The starting design is a 64-residue minibinder that lays its first two helices against a helical surface of an HTH tetR-type domain-containing protein from Ktedonobacterales. All structures and binding outcomes here are computed predictions, and none comes from an assay.

Target: MLQTREDWIHAGLQALTASGVEGVKVETLAKELHISKGSFYHYWPDRATFLEALLADWEERGTRGVIDALEKIASPHERLQRLFEISFSSEKRLEAAIHHWANVDAAVAFRLSRVEEMRKAYITKLLCDMGRPFTQAREVARIYYLVYLGWVDWSQRNEYPPDELTDLYRSLLTYF

Starting binder: MFSEKQKEFILEFAENALKKRPNPSLDEVLDGAVELAEIFAGGPLSEEEIKEFRKEAAEILESR

Folding the sequences together gives this model.
Amino acid sequence: MLQTREDWIHAGLQALTASGVEGVKVETLAKELHISKGSFYHYWPDRATFLEALLADWEERGTRGVIDALEKIASPHERLQRLFEISFSSEKRLEAAIHHWANVDAAVAFRLSRVEEMRKAYITKLLCDMGRPFTQAREVARIYYLVYLGWVDWSQRNEYPPDELTDLYRSLLTYF
Amino acid sequence: MFSEKQKEFILEFAENALKKRPNPSLDEVLDGAVELAEIFAGGPLSEEEIKEFRKEAAEILESR
């Protein structure tokens, strides 16, 4: 019985989140999925190629997938509100794990830098669509992203009650 | 297509994305810039739009 490629990816991302890159082990994941290692090698020749697929999935779902979903919303103001909900309402353990991995792996650092610029470019576009001049939109997007990075780091050590997070959204909307 | 200011900002984002690589090639910068241009356009660009954007972006980079 073959496990789907996506099941391996999800298990790998969970292991990355829980234990970092060193915790992503094919035998451990096979046991968790209740299957043989043979089904892994149907999809990937080695662990390094699997790790690359985890990064690709993280980038696709967390960046391009988000942009594509937001662009289906007609109102730029609703897009911004939805972006805040995505950025600040969900647990960021995977994001933080990717950041830690980038600290010790130059290829991951390069990929993270590219993703960060894509995200800032999209926030800039969204603010321009709301009527801001390009120069202002660019600077506000930079501030947004620094707040997001602070939240990714801070939320690893702190819980944020749901009603306080709603107040954070309201405050942020007055600036963006 | 894009205004001159938009092209300059797209190129700035593309160059920032490569700041961790020493001496990125022109093609590396332009490949990233096309990707970002598609974000600014809200969708994929045609093959002809990509060719024109790459030419215009290269001219800007060469003028610096």

The binder's first helix runs from the target's Phe134 and Arg138 to its Phe110, while the second rests on the target's Met118, Ala121 and Tyr122. Each candidate mutates the binder and is compared with the parent sequence, the best design so far.

## Candidate 1: position 40

Problem: Assume Phe40Gln is introduced. Is binding predicted to drop?

Solution: Yes, it is predicted to drop. Phe40, on the second helix, lies against the target's Ala121, Thr124, Lys125 and Phe134. With glutamine, no reliable pose emerges, perhaps because a polar amide replaces the greasy ring poorly.

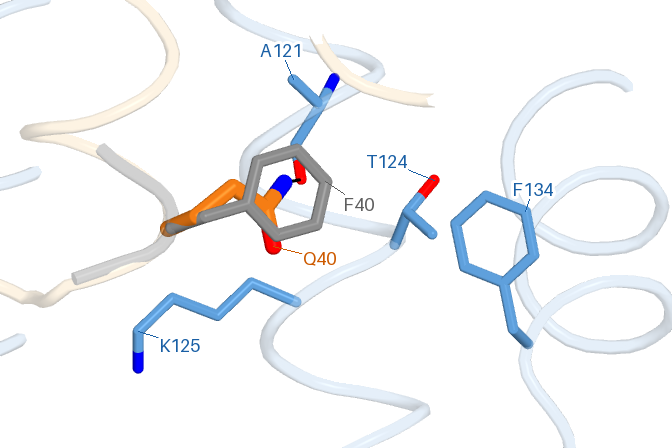
Phe40Gln near the target's Ala121, Lys125 and Phe134, with the old side chain gray, the new one orange and target residues blue. The close-ups each come from a single predicted structure, whose polar contacts are dashed; a bond that most other predictions lack is treated as absent in the text.

## Candidate 2: positions 28 and 39

Problem: Should we expect Glu28Leu with Ile39Val to change binding?

Solution: Yes, for the better, according to the prediction. Both sit in the second helix, where neither residue at 28 touches the target consistently. Val39 keeps the target's Tyr122 and trades Met118 for Ala121. The smaller side chain may fit more snugly, though either mutation could be responsible. Both are carried forward.

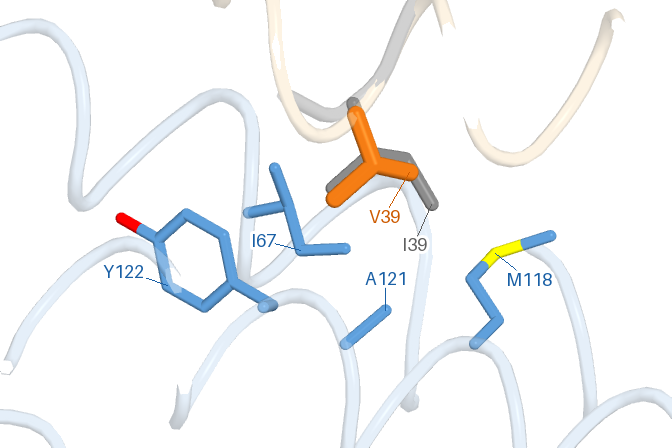
Ile39Val beside the target's Met118, Ala121 and Tyr122.

## Candidate 3: positions 9, 13 and 42

Problem: Is the Phe9Gly, Phe13Tyr, Gly42Lys variant predicted to be better, worse or tied?

Solution: Much worse. In the parent's first helix, Phe9 meets the target's Phe134 and Arg138, and Phe13 its Lys120 and Ala121. The loop residue Gly42 only grazes the target's Glu71 and Lys125. The variant has no dependable pose. Glycine removes a ring and weakens helices, making it one suspect among three.

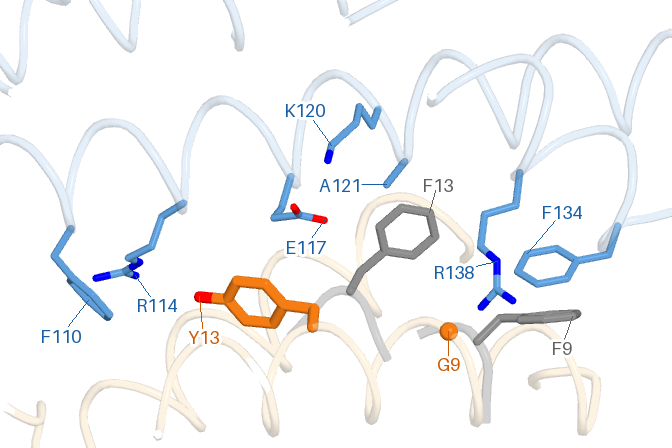
Phe13Tyr and Phe9Gly with the target's Lys120, Ala121, Phe134 and Arg138.

## Candidate 4: positions 6 and 13

Problem: Would Gln6Asn with Phe13Met likely compromise the binder's hold?

Solution: Yes, the predicted hold weakens sharply. Gln6, early in the first helix, only brushes the target's Phe134, whereas Phe13 rests on its Lys120 and Ala121. Again the pose is uncertain. Both candidates replacing Phe13 fare badly, suggesting that its plain ring matters, although neither changes it alone.

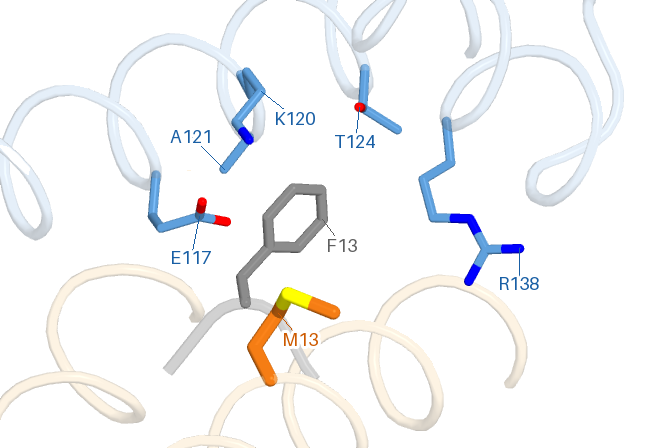
Phe13Met, laid onto the earlier design's pose, near the target's Lys120 and Ala121.

## Candidate 5: position 12

Problem: What happens to binding when the binder carries Glu12Asp?

Solution: It probably deteriorates. From the first helix, Glu12 lies along the target's Arg138 and forms a salt bridge with it. Aspartate keeps the charge but is one carbon shorter, and in this pose it seems to fall short, scarcely reaching the arginine.

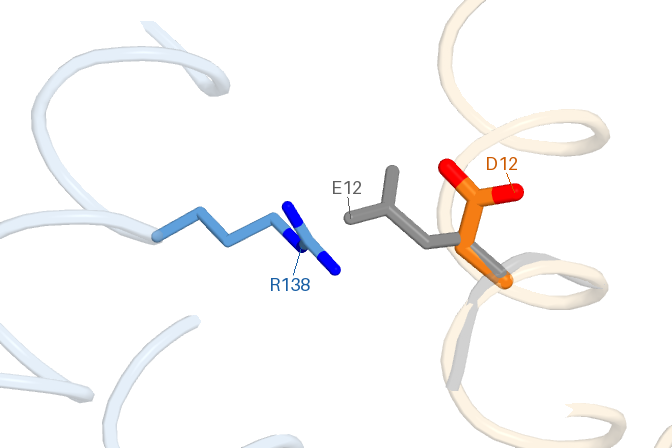
Glu12Asp and the target's Arg138.

## Candidate 6: position 16

Problem: Suppose we introduce Asn16Lys. Is binding predicted to fall?

Solution: Yes, it falls in the model. Both side chains touch the target's Glu117 from the first helix, but lysine gains no salt bridge despite its opposite charge. The contacts leave the loss unexplained.

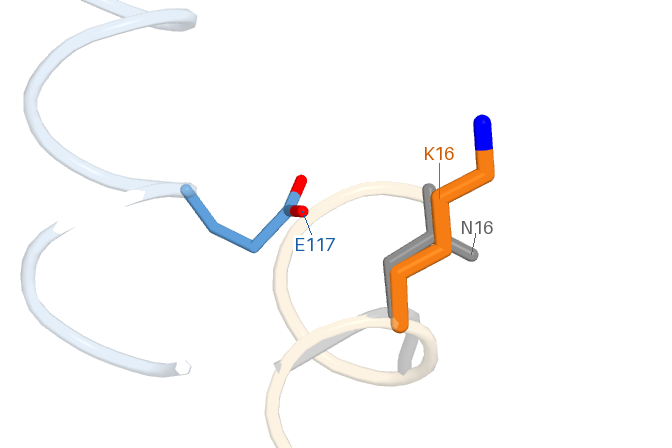
Asn16Lys beside the target's Glu117.

## Candidate 7: position 36

Problem: Should we expect Leu36Ile to leave binding intact or change it?

Solution: Change it, with a large predicted improvement. Leu36, in the second helix, touches the target's Met118, and isoleucine adds Ala121. The two are isomers, so shape is the likely explanation: branching nearer the backbone may fill the space beside the small alanine. Ile36 joins the parent sequence.

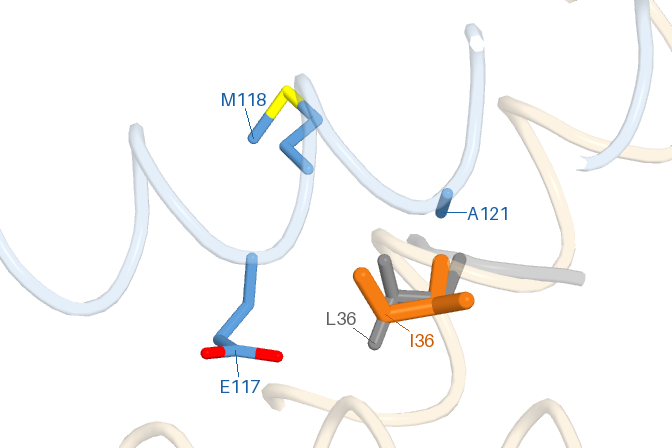
Leu36Ile with the target's Glu117, Met118 and Ala121.

## Candidate 8: positions 16 and 18

Problem: Which predicted tag suits Asn16Phe with Leu18Phe: better, worse or tie?

Solution: Worse, by a wide margin. These first-helix positions keep their target partners, Glu117 for 16 and Phe110 for 18. The rings may be too bulky, but the contacts show no cause.

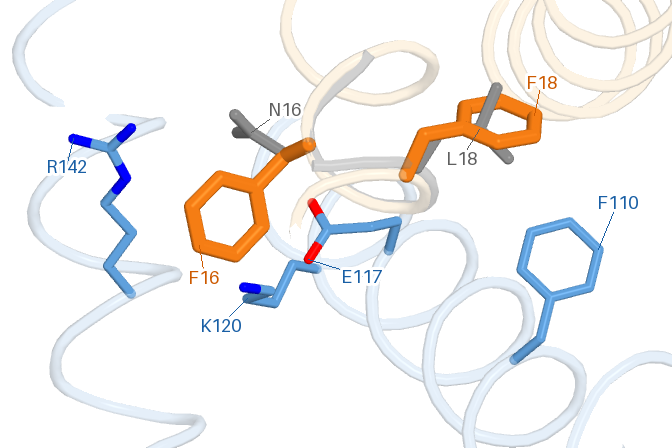
Asn16Phe and Leu18Phe near the target's Phe110 and Glu117.

## Candidate 9: position 9

Problem: Is Phe9Leu likely to loosen the binder's hold?

Solution: Unlikely; the predicted hold stays about the same. Leucine still meets the target's Phe134 and Arg138. Elsewhere, binder Lys5 picks up Phe134, and binder Phe40 loses the target's Lys125. A sizeable hydrophobic side chain apparently suffices here. With no gain, the parent keeps Phe9.

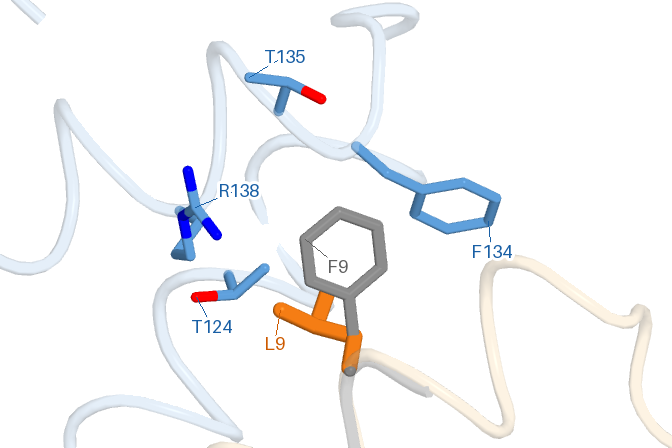
Phe9Leu beside the target's Phe134 and Arg138.

## Candidate 10: positions 5 and 20

Problem: How does binding respond to Lys5Glu with Lys20Arg?

Solution: It probably improves. Neither lysine has a steady partner, whereas Glu5 reaches the target's Phe134 and Arg20, in the loop, its Phe110. The pose shifts: binder Phe9 takes over the target's Lys120 and Ala121 from binder Phe13, which moves to Phe110. Binder Glu12 also stops packing against the target's Arg138. New contacts at both ends of the first helix may explain the gain, and both mutations stay.

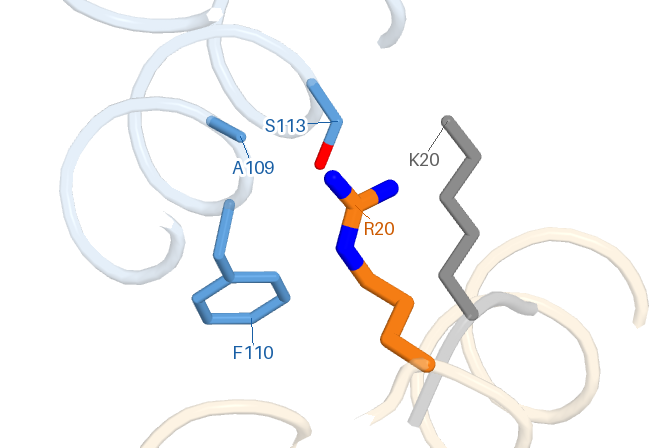
Lys20Arg near the target's Ala109, Phe110 and Ser113.

## Candidate 11: positions 20 and 39

Problem: Assume Arg20Tyr and Val39Leu are introduced. Does predicted binding drop?

Solution: Yes, steeply. Tyr20 keeps the target's Phe110, adds Ala109 and hydrogen-bonds to Ser113. Leu39 adds the target's Lys125 to Met118, Ala121 and Tyr122. However, binder Phe13 loses Phe110. Larger side chains can touch more while seating the binder less well, which may be happening here.

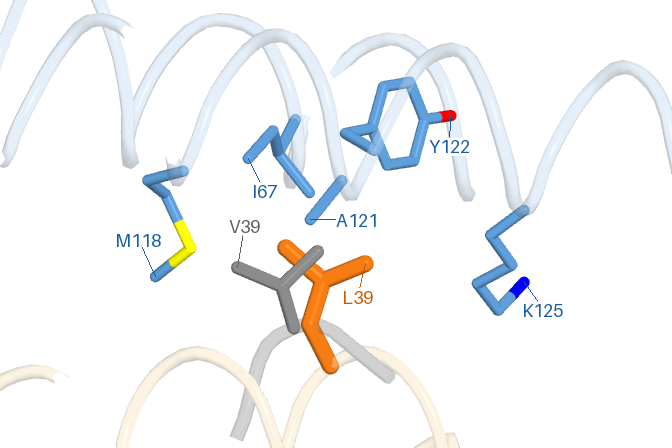
Val39Leu among the target's Met118, Ala121, Tyr122 and Lys125.

## Candidate 12: positions 12, 35 and 57

Problem: Should we expect Glu12Asp, Glu35Phe and Ala57Ile together to alter binding?

Solution: Yes, favorably in the prediction. Asp12 keeps the salt bridge to the target's Arg138, now apparently within reach, but loses one to Arg142. In the second helix, Phe35 gives up salt bridges to the target's Arg64 and Arg114, escapes the like charge of Glu59, and lies against Thr63, Arg64, Ile67 and Met118. Position 57, in the third helix, has no steady target contact either way.

Binder Leu28 also gains a backbone hydrogen bond to the target's Arg114, and binder Val29 replaces Phe13 against the target's Phe110. All three mutations are kept, with the credit unresolved.

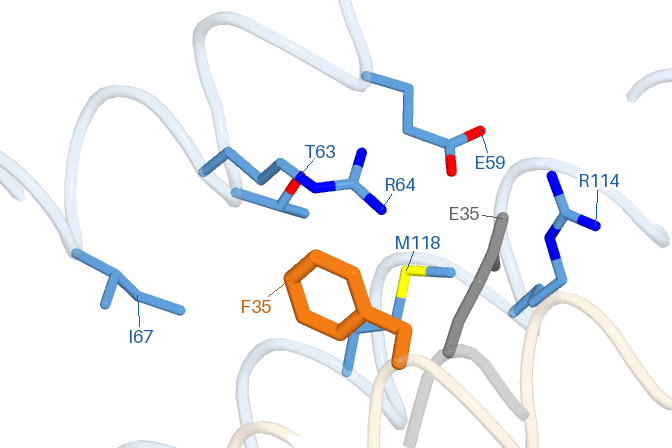
Glu35Phe with the target's Glu59, Thr63, Arg64, Ile67, Arg114 and Met118.

## Candidate 13: positions 12 and 35

Problem: Does Asp12Tyr with Phe35Lys come out better, worse or tied in the prediction?

Solution: Far worse. Tyr12 touches the target's Arg138 but cannot form a salt bridge. Lys35 retains only the target's Met118 and brings positive charge to an arginine-rich area. Either could hurt. The binder also shifts, pulling its Glu5 and Gln6 off the target's Phe134.

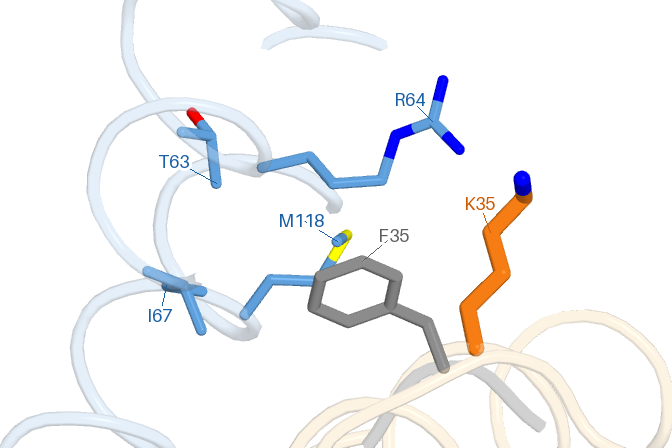
Phe35Lys near the target's Thr63, Arg64, Ile67 and Met118.

## Candidate 14: positions 5 and 17

Problem: Would Glu5Asp with Ala17Val likely weaken the hold?

Solution: Yes, severely in the model. Asp5 still touches the target's Phe134 but loses glutamate's hydrogen bond to Thr135. Val17, like alanine, meets the target's Phe110, while binder Val29 loses that contact. Shorter reach at 5 or crowding at 17 could be responsible.

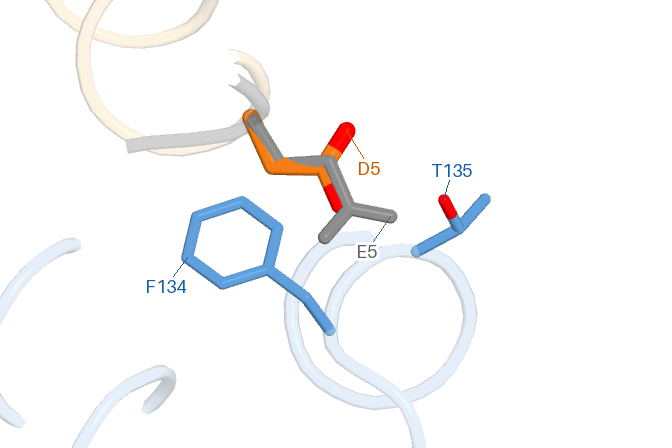
Glu5Asp beside the target's Phe134 and Thr135.

## Candidate 15: positions 20, 36 and 39

Problem: What happens to binding with Arg20Met, Ile36Leu and Val39Ile?

Solution: It probably worsens. Met20 adds the target's Ala109 to Phe110, and Ile39 gains the target's Ile67 and Met118 but loses Lys125. Leu36 gives up the target's Ala121, undoing the contact gained in candidate 7. That makes it a plausible contributor, though it is not isolated here.

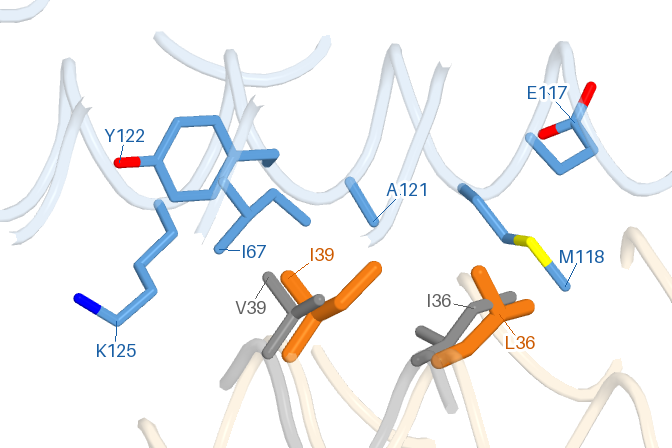
Val39Ile and Ile36Leu with the target's Ile67, Met118, Ala121 and Tyr122.

## Candidate 16: position 35

Problem: Suppose Phe35Glu is introduced. Is binding predicted to drop?

Solution: No, it is predicted to stay about level. Glutamate loses the target's Thr63, Arg64 and Ile67 and sits near its Glu59, but keeps Met118 and forms a salt bridge with Arg114. Binder Leu28 loses its hydrogen bond to that arginine. These trades seem to cancel, so the ring alone probably does not explain candidate 12. The parent keeps Phe35.

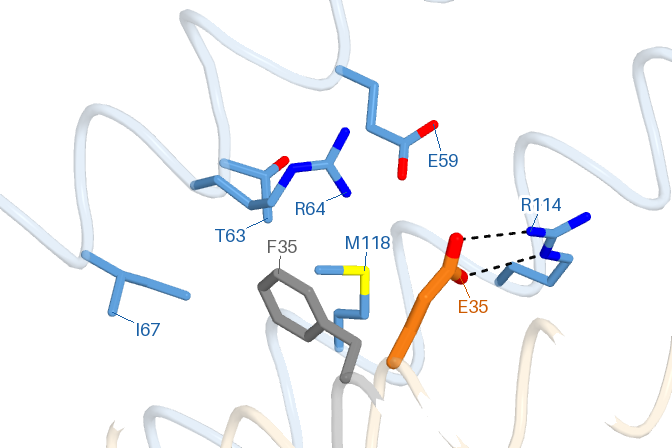
Phe35Glu with the target's Glu59, Arg64, Ile67, Arg114 and Met118.

## What the predictions favor

The best design is candidate 12, which has a confidently modelled interface and is predicted to bind far better than the start. It carries Lys5Glu, Glu12Asp, Lys20Arg, Glu28Leu, Glu35Phe, Leu36Ile, Ile39Val and Ala57Ile.

Final binder: MFSEEQKEFILDFAENALKRRPNPSLDLVLDGAVFIAEVFAGGPLSEEEIKEFRKEIAEILESR

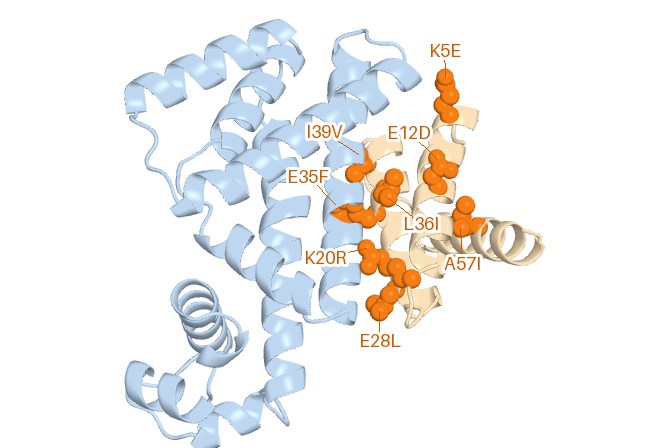
The final complex, with the target pale blue, the binder pale orange and side chains that differ from the start as orange spheres.

The predictions favor closely fitted hydrophobic side chains around the target's Met118, Ala121 and Tyr122. Binder Ile36 has the clearest support, alongside a compact Val39 and the Phe40 ring. On the first helix, they favor keeping Phe13, with phenylalanine or leucine at 9 against the target's Phe134.

Acidic binder residues suit the polar contacts: Glu5 reaches the target's Thr135, and an acid at 12 pairs with its Arg138, the useful length apparently depending on the pose. Binder position 35 accepts phenylalanine or glutamate. Around the target's Phe110, the favored design uses a small Ala17, Arg20, Leu28 and Val29.

On the binder, the predictions argue against glutamine at 40, lysine at 16 and leucine at 36. More tentatively, since these changes come in groups, they disfavor lysine at 35, losing the acid at 12 and adding bulk at 16, 17, 18 or 39.